Biochemist: This site on the DUF7716 domain-containing protein from Shewanella mixes greasy side chains, exposed backbone and a cluster of acids. How does an antibody Fv cover the nonpolar parts while satisfying the polar groups beside them?

The target is: MRLTLTLETLLSQLGSFSWHLDVYKALEQPLNPTMAVLIIDDELEEERDQQDDPLDPQTQGYQYFLSIADLQSIKANLEQQMPNATLHDLIHAVSYYDQTDAYMNLES

The starting Fv is: VH: QVQLVQSGAEVKKPGASVKVSCKASGYVLLFLAMHWVRQAPGQGLEWMGYIIAGLGTIKYNEKFKGKATMTSDTSASTAYMELSSLRSDDTAVYYCARPADGEQFASYWGQGTTVTVSS VL: DIVMTQSPSTLSASVGDRVTITCKASQSIKNNLAWYQQKPGKAPKLLISDASTLQSGVPSRFSGSGSGTEFTLTISSLQPDDFATYFCQQLDKGDVTFGQGTKLEIK

Computed backbone of the complex, before any changes:
Amino acid sequence: MRLTLTLETLLSQLGSFSWHLDVYKALEQPLNPTMAVLIIDDELEEERDQQDDPLDPQTQGYQYFLSIADLQSIKANLEQQMPNATLHDLIHAVSYYDQTDAYMNLES
Amino acid sequence: QVQLVQSGAEVKKPGASVKVSCKASGYVLLFLAMHWVRQAPGQGLEWMGYIIAGLGTIKYNEKFKGKATMTSDTSASTAYMELSSLRSDDTAVYYCARPADGEQFASYWGQGTTVTVSS
Amino acid sequence: DIVMTQSPSTLSASVGDRVTITCKASQSIKNNLAWYQQKPGKAPKLLISDASTLQSGVPSRFSGSGSGTEFTLTISSLQPDDFATYFCQQLDKGDVTFGQGTKLEIK
């Protein structure tokens, strides 16, 4: 079974997800709190229809985003720099990491 | 706080099957993996696989495919592991284990279920 | 498959001794390693995660070090409660491999 939820719901509950799970997002959207994300266990041997890409019609507009492990690491890194980081701050840090493959560094 | 309480010890004859239960208290069996691990007498720990109940996904260690069947009942907060076609070398203690929220390594372990297979 | 090899298999030591247990991975696992303690008839207890992170409630005499392929668990001053079997464990995208264990016995 595949799980769809909002980005903000996922980010508020990151600890409730196994770290190896992969997250997919829509191709054309900049990140925002209400966007849909799809959670996939890529370790499975079950039917990967078509090419190991999104597994059904509702995922055709979805591409690989980040793993739960990546998101947890981004959150931990942000919280070391900004102990009172908001959800908006976290989305910004995630967007930066997704675009640059590096953690956002807040200098003052 | 998570507590994992397993079903009691079982004594079986070769060729039989056994189903071990692992009941979780608190908020569990969503999107975290529940692992199963066995330990034969005097031996080390051997990973059998995991189930993620909220996704309905299961990964077996290749060694246990066809031997073990993992299932869950989310309404009862219970994971199950069934062993089929039991042999004497299936004699072991069987554990369920899962990580704490936000962790990768298992800090919650069931008390273990001893399965003894003897003629 | 990643093979985890512990040494020694058995270690005899006295209260107050400094002891070191080694775990070697057949390929790099970065810092994705945990150490567990297990006493007879009990489930394993997580001591150290991510090679060196001490778990809450674990005495500070326990420490972990290493990365890549070689890792150590150190007990700086052995206490009576520390006589147990110790396992290392790697985690690779949900896959788990344990070392064969090191039994720490009273001398």

Structural biologist: Every structure and outcome here is a computed prediction, untested by experiment. H: and L: mark the binder's heavy and light chains, and unprefixed residues are the target's. Numbering runs sequentially along each chain, not by an antibody scheme.

Biochemist: H:L55, in CDR-H2, rests against L21 and makes a backbone hydrogen bond with M1. Is H:L55W predicted to bind less well than the starting parent?

Structural biologist: Yes, far less well. The complex cannot be modelled reliably, so I can only infer that tryptophan is too bulky here.

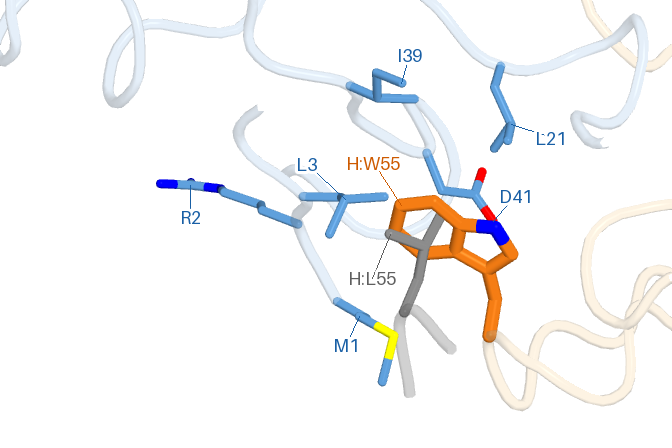
H:L55W near M1, L3 and L21, with the old side chain gray, the new one orange and target residues blue. Here and below, any dashes link polar atoms that lie close in one sampled model; a bond that most other predictions lack is treated as absent in the text.

Biochemist: H:Q104, in CDR-H3, lies against W19. Would H:Q104K bind more weakly or more strongly?

Structural biologist: More strongly, by prediction, and it becomes the parent. Lysine keeps the W19 contact, although H:F31 and H:A33 each lose a hydrogen bond to S18. A positive charge near the aromatic ring may provide a cation–π attraction.

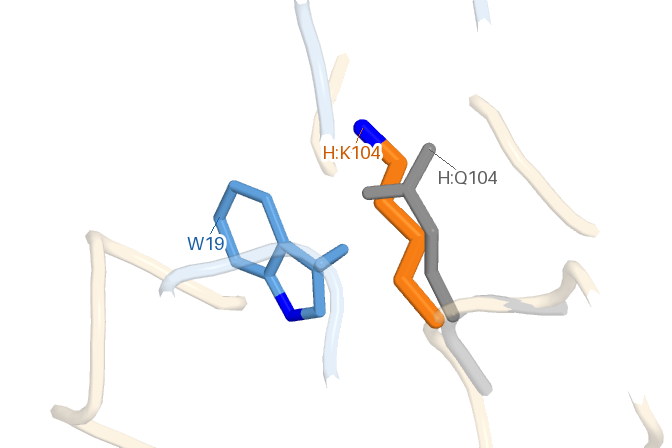
H:Q104K beside W19.

Biochemist: In the same loop, H:D101 grazes G15. Does H:D101S make the binder stickier?

Structural biologist: No, it is predicted to be about equally sticky, so the parent stays. Serine hydrogen-bonds to the G15 backbone, which may merely replace a bond to water.

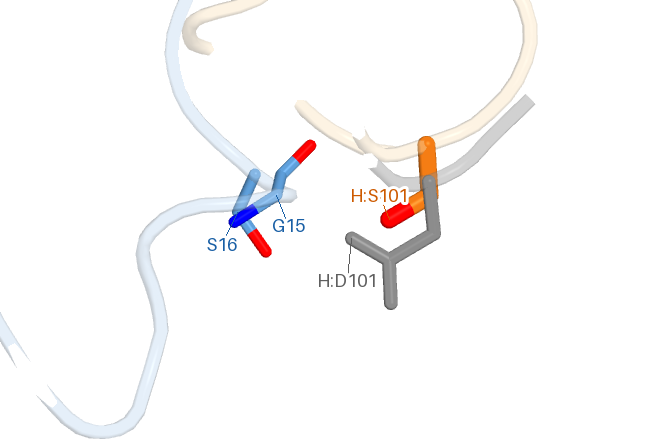
H:D101S with G15 and S16.

Biochemist: H:K104G removes the side chain lying against W19. Does that design bind less well than the parent?

Structural biologist: Yes, predicted binding falls steeply. Glycine hardly reaches W19, and new backbone hydrogen bonds from H:A33 to S18 and H:G102 to W19 do not compensate. Lost coverage of the ring probably matters, and the loop may also loosen.

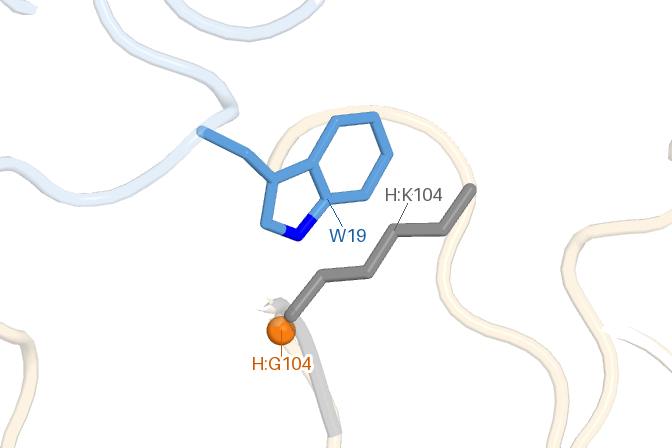
H:K104G beside W19.

Biochemist: H:L32, in CDR-H1, contacts S16 and F17. H:T57, in CDR-H2, hydrogen-bonds to D41 and touches L44. Would H:L32T+H:T57R be weaker or stronger?

Structural biologist: Much weaker, the prediction says, with no trustworthy arrangement of the complex. Threonine may cover F17 poorly, or arginine may crowd its site despite the nearby acids, but the effects cannot be separated.

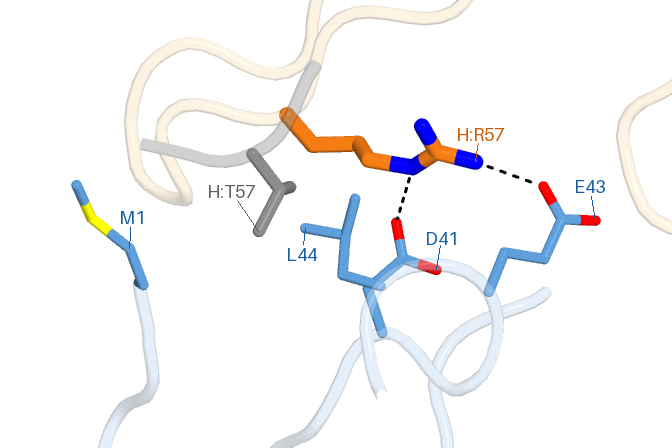
H:T57R near D41, E43 and L44.

Biochemist: Does H:K104T, replacing the lysine on W19 with a short polar residue, make the binder stickier?

Structural biologist: No, far less sticky in the predictions. Threonine still meets W19, so contact alone seems insufficient without lysine's reach or charge.

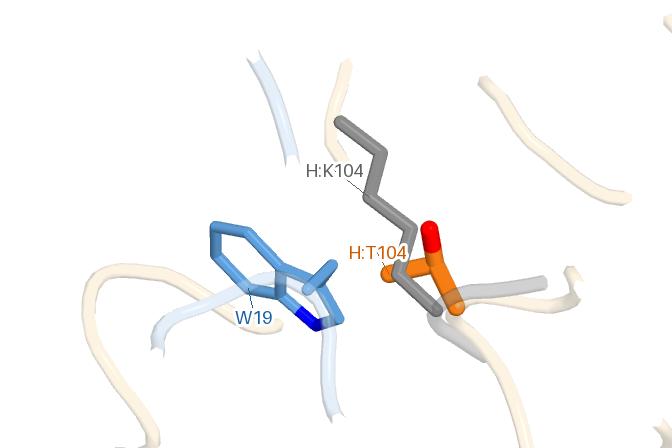
H:K104T beside W19.

Biochemist: In this parent, H:L55 touches R2 and L21 and bonds to the M1 backbone, while H:K59 forms a salt bridge with E43. Does H:L55W+H:K59N bind less well?

Structural biologist: Yes, it is expected to bind far less well, and its placement is uncertain. Asparagine cannot form a salt bridge, but the tryptophan was already damaging alone, so the cost of H:K59N is unknown.

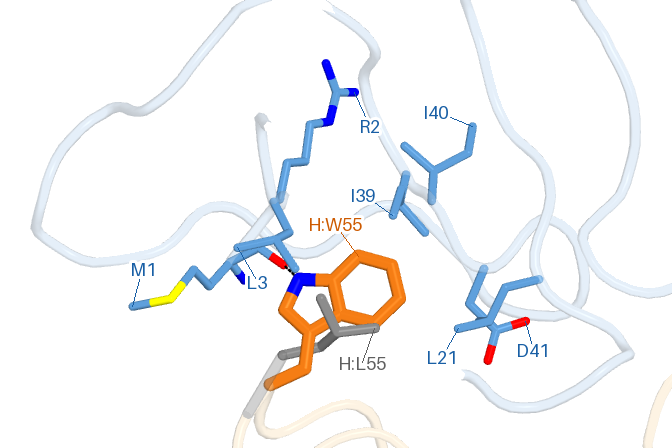
H:L55W among M1, R2, L3 and L21.

Biochemist: L:K93, in CDR-L3, only brushes W19, H20 and E43. Would L:K93G weaken or strengthen binding?

Structural biologist: Probably neither; the predictions are roughly equal, and lysine stays. Glycine keeps those faint contacts, and the L:G94 backbone gains a hydrogen bond to E43. The lysine side chain apparently contributes little in this parent.

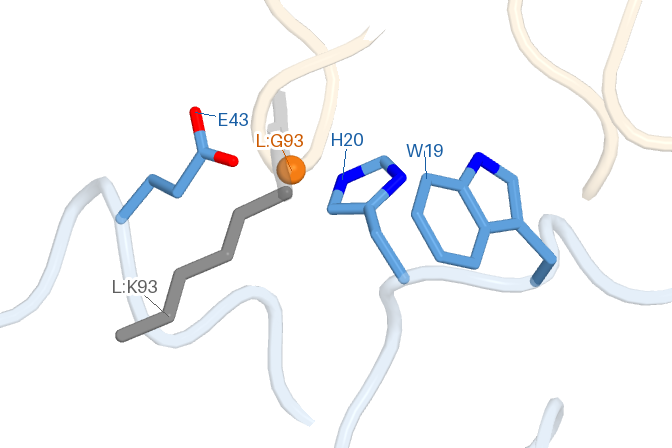
L:K93G with W19, H20 and E43.

Biochemist: H:K104I offers W19 a purely hydrophobic neighbor in place of lysine. Is that stickier?

Structural biologist: No, it is computed to be much less sticky, although isoleucine also sits against W19. Taken with glutamine, glycine and threonine, that suggests a preference for a long, unbranched, positively charged side chain.

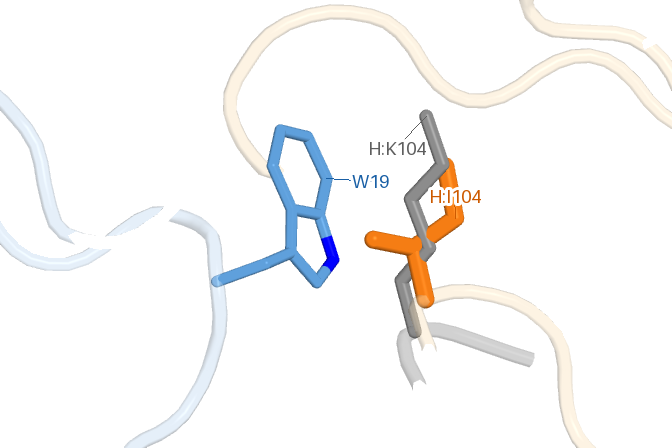
H:K104I beside W19.

Biochemist: H:F31, in CDR-H1, nestles against L3 and F17 and pairs with the S18 backbone. H:I58, in CDR-H2, skims L44. Does H:F31T+H:I58L bind less well?

Structural biologist: Yes, less well, as modelled. Threonine retains F17 and S18 and adds a hydrogen bond to the S16 backbone, but loses L3. H:L58 still only skims L44. Lost aromatic packing is the likelier cause, though neither change is isolated.

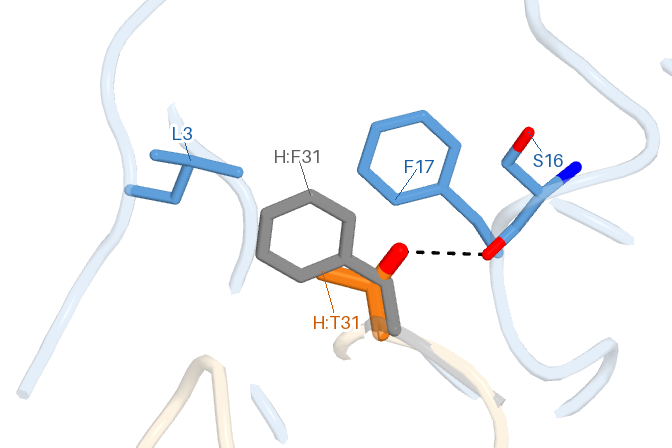
H:F31T with L3, S16 and F17.

Biochemist: Also in CDR-H1, H:L29 leans on S16. Would H:L29S be weaker or stronger?

Structural biologist: Stronger, by prediction, and this design becomes the parent. Serine keeps the contact and hydrogen-bonds to the S16 backbone. A small hydroxyl probably suits this polar spot better than a greasy branch.

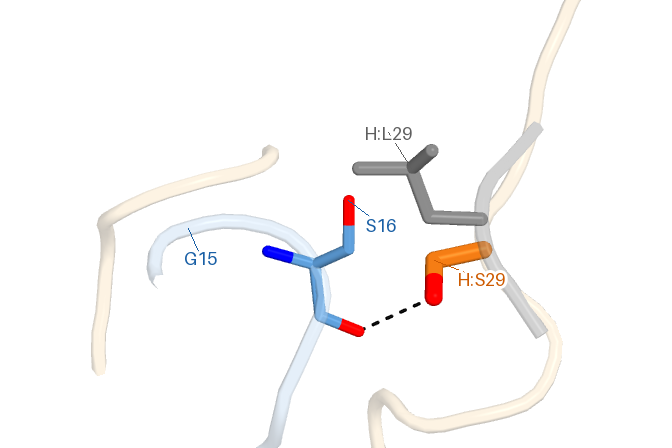
H:L29S near G15 and S16.

Biochemist: H:A33, in CDR-H1, has marginal contact with S18, and L:D95, in CDR-L3, sits close to the like-charged E43. Does H:A33P+L:D95R make the binder stickier?

Structural biologist: Yes, it is predicted to be stickier, and both changes carry forward. Proline remains marginal at S18, while arginine just reaches E45. H:L32 gains contact with S18, whereas H:Y50 loses its packing against H20 and H:L55 against R2. Relief of charge repulsion is plausible, as is loop stiffening by proline, but the credit belongs to the pair.

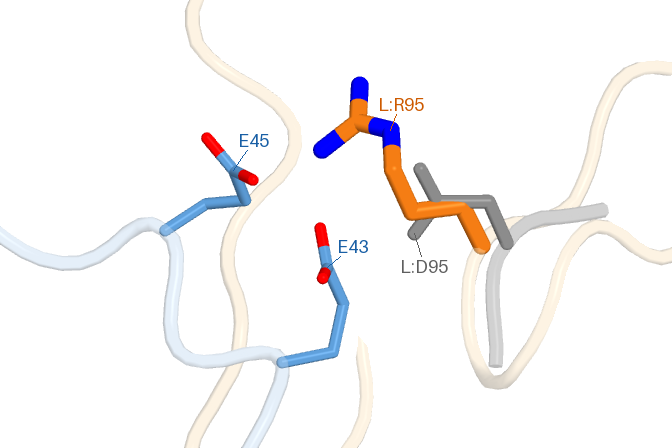
L:D95R near E43 and E45.

Biochemist: H:Y27, in CDR-H1, grazes S16, while H:Y50, in CDR-H2, hydrogen-bonds to H20 and D41. Does H:Y27R+H:Y50L bind less well than the new parent?

Structural biologist: Yes, predicted binding is weaker. Neither new residue holds a consistent target contact, and H:T57 lets go of D41, though H:K59 picks up L44. I suspect the disrupted polar network, without excluding a cost from H:Y27R.

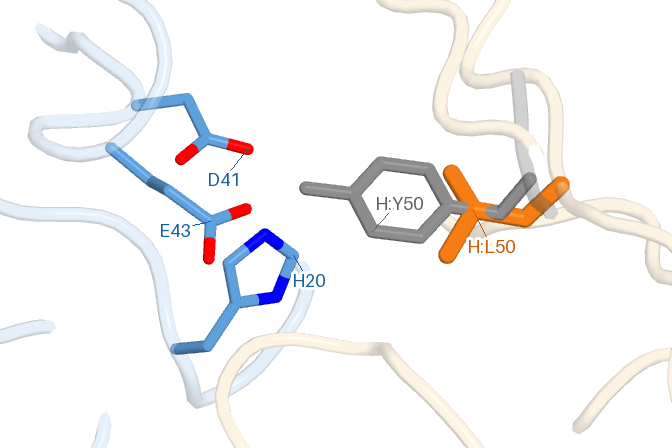
H:Y50L with H20, D41 and E43.

Biochemist: H:T57 bonds to D41 and rests against it and L44. Would H:T57S bind more weakly or more strongly?

Structural biologist: Probably neither; the modelled binding is similar, so threonine stays. Serine keeps the D41 bond and trades L44 contact for M1. The hydroxyl seems more important than the methyl group.

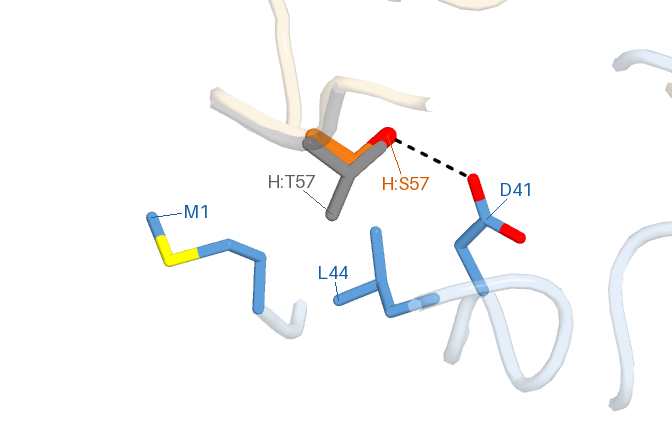
H:T57S among M1, D41 and L44.

Biochemist: L:K93 now contacts H20 and makes a backbone hydrogen bond to W19. Does changing it along with the threonine at D41, in H:T57D+L:K93R, make the binder stickier?

Structural biologist: No, far less sticky, by prediction. Aspartate keeps L44 but loses the D41 bond and puts acid beside acid. Arginine preserves the lysine's contacts and adds E43, so repulsion at D41 is the more plausible cause, though the changes come together.

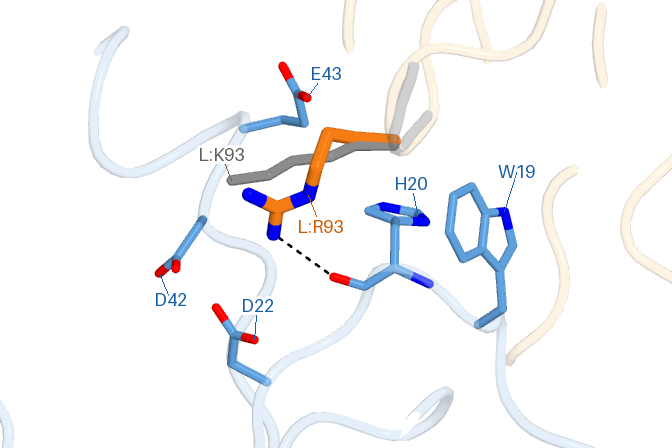
L:K93R with W19, H20 and E43.

Biochemist: Next door, L:G94 makes only glancing contact with H20. Does L:G94L bind less well?

Structural biologist: Yes, it is expected to bind less well. Leucine presses against H20, and the hydrogen bond from H:Y50 to that histidine disappears. The added bulk may disturb a more useful polar interaction.

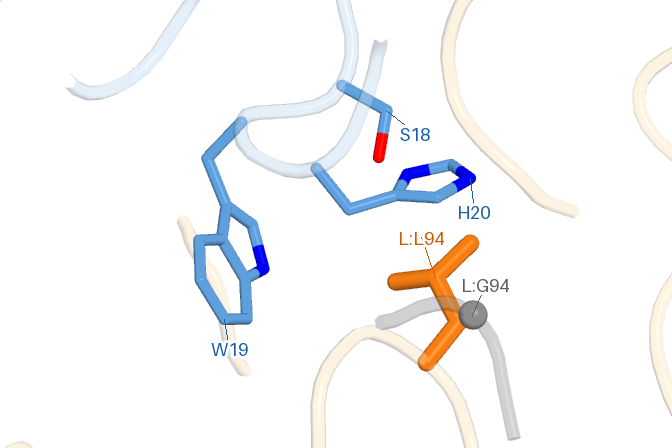
L:G94L near S18, W19 and H20.

Biochemist: H:I52, in CDR-H2, lightly touches S18, H20, L21 and D41. Would H:I52Y be weaker or stronger?

Structural biologist: Much weaker, in the predictions. Tyrosine hydrogen-bonds to S18 and H20 and lies against both and L21, but H:Y50 loses its bond to H20 and H:T57 its bond to D41. The large ring seems to gain contacts at its neighbors' expense.

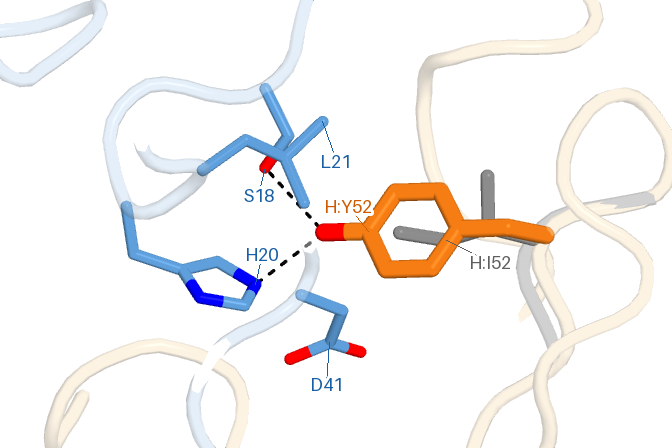
H:I52Y among S18, H20, L21 and D41.

Biochemist: In the same loop, H:G56 scarcely meets M1. Does H:G56I make the binder stickier?

Structural biologist: No, it is computed to be less sticky. Isoleucine makes fuller contact with M1, so the contacts do not explain the loss. Perhaps the loop needs a backbone shape that glycine adopts more easily.

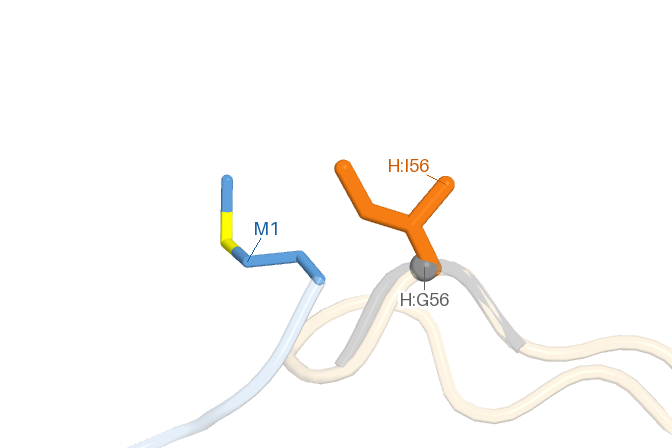
H:G56I beside M1.

Biochemist: Which design comes out best overall?

Structural biologist: H:L29S+H:A33P+H:Q104K+L:D95R, which is predicted to bind far better than the start and has a confidently modelled interface.

Its sequences are: VH: QVQLVQSGAEVKKPGASVKVSCKASGYVSLFLPMHWVRQAPGQGLEWMGYIIAGLGTIKYNEKFKGKATMTSDTSASTAYMELSSLRSDDTAVYYCARPADGEKFASYWGQGTTVTVSS VL: DIVMTQSPSTLSASVGDRVTITCKASQSIKNNLAWYQQKPGKAPKLLISDASTLQSGVPSRFSGSGSGTEFTLTISSLQPDDFATYFCQQLDKGRVTFGQGTKLEIK

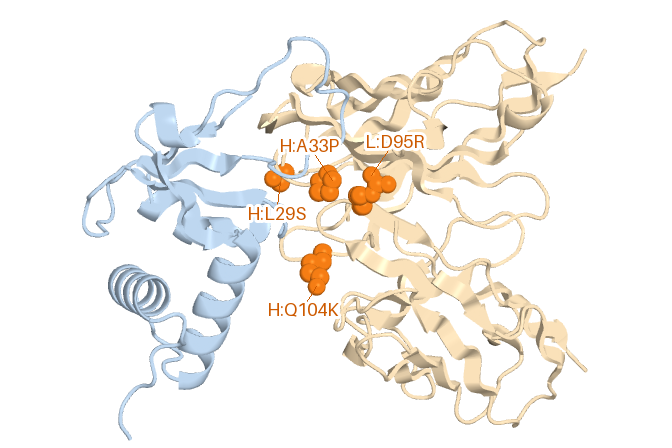
The whole final complex, with the target pale blue, the binder pale orange and side chains that differ from the start as orange spheres.

Biochemist: What does this target want from a binder, then?

Structural biologist: The predictions favor lysine at H:104 against W19, which L:L91 also contacts. They favor hydrophobic cover for L3, F17 and L21, supplied by the aromatic H:F31 and the leucines H:L32 and H:L55. Backbone pairing joins H:F31 to S18, H:L55 to M1 and H:G102 to G15, while a small hydroxyl at H:29 suits the S16 backbone.

Toward the acidic side, they favor H:Y50 bonding to H20 and D41, with threonine or serine at H:57. H:K59 and L:R95 offer positive charge near E43 and E45, although the arginine is supported only in combination with H:P33.

They disfavor short or branched replacements at H:104, large aromatics at H:52 and H:55, bulky substitutes for H:G56 and L:G94, and probably an acid facing D41. Extra contact is a poor trade in these models when it costs the existing hydrogen bonds to H20 and D41.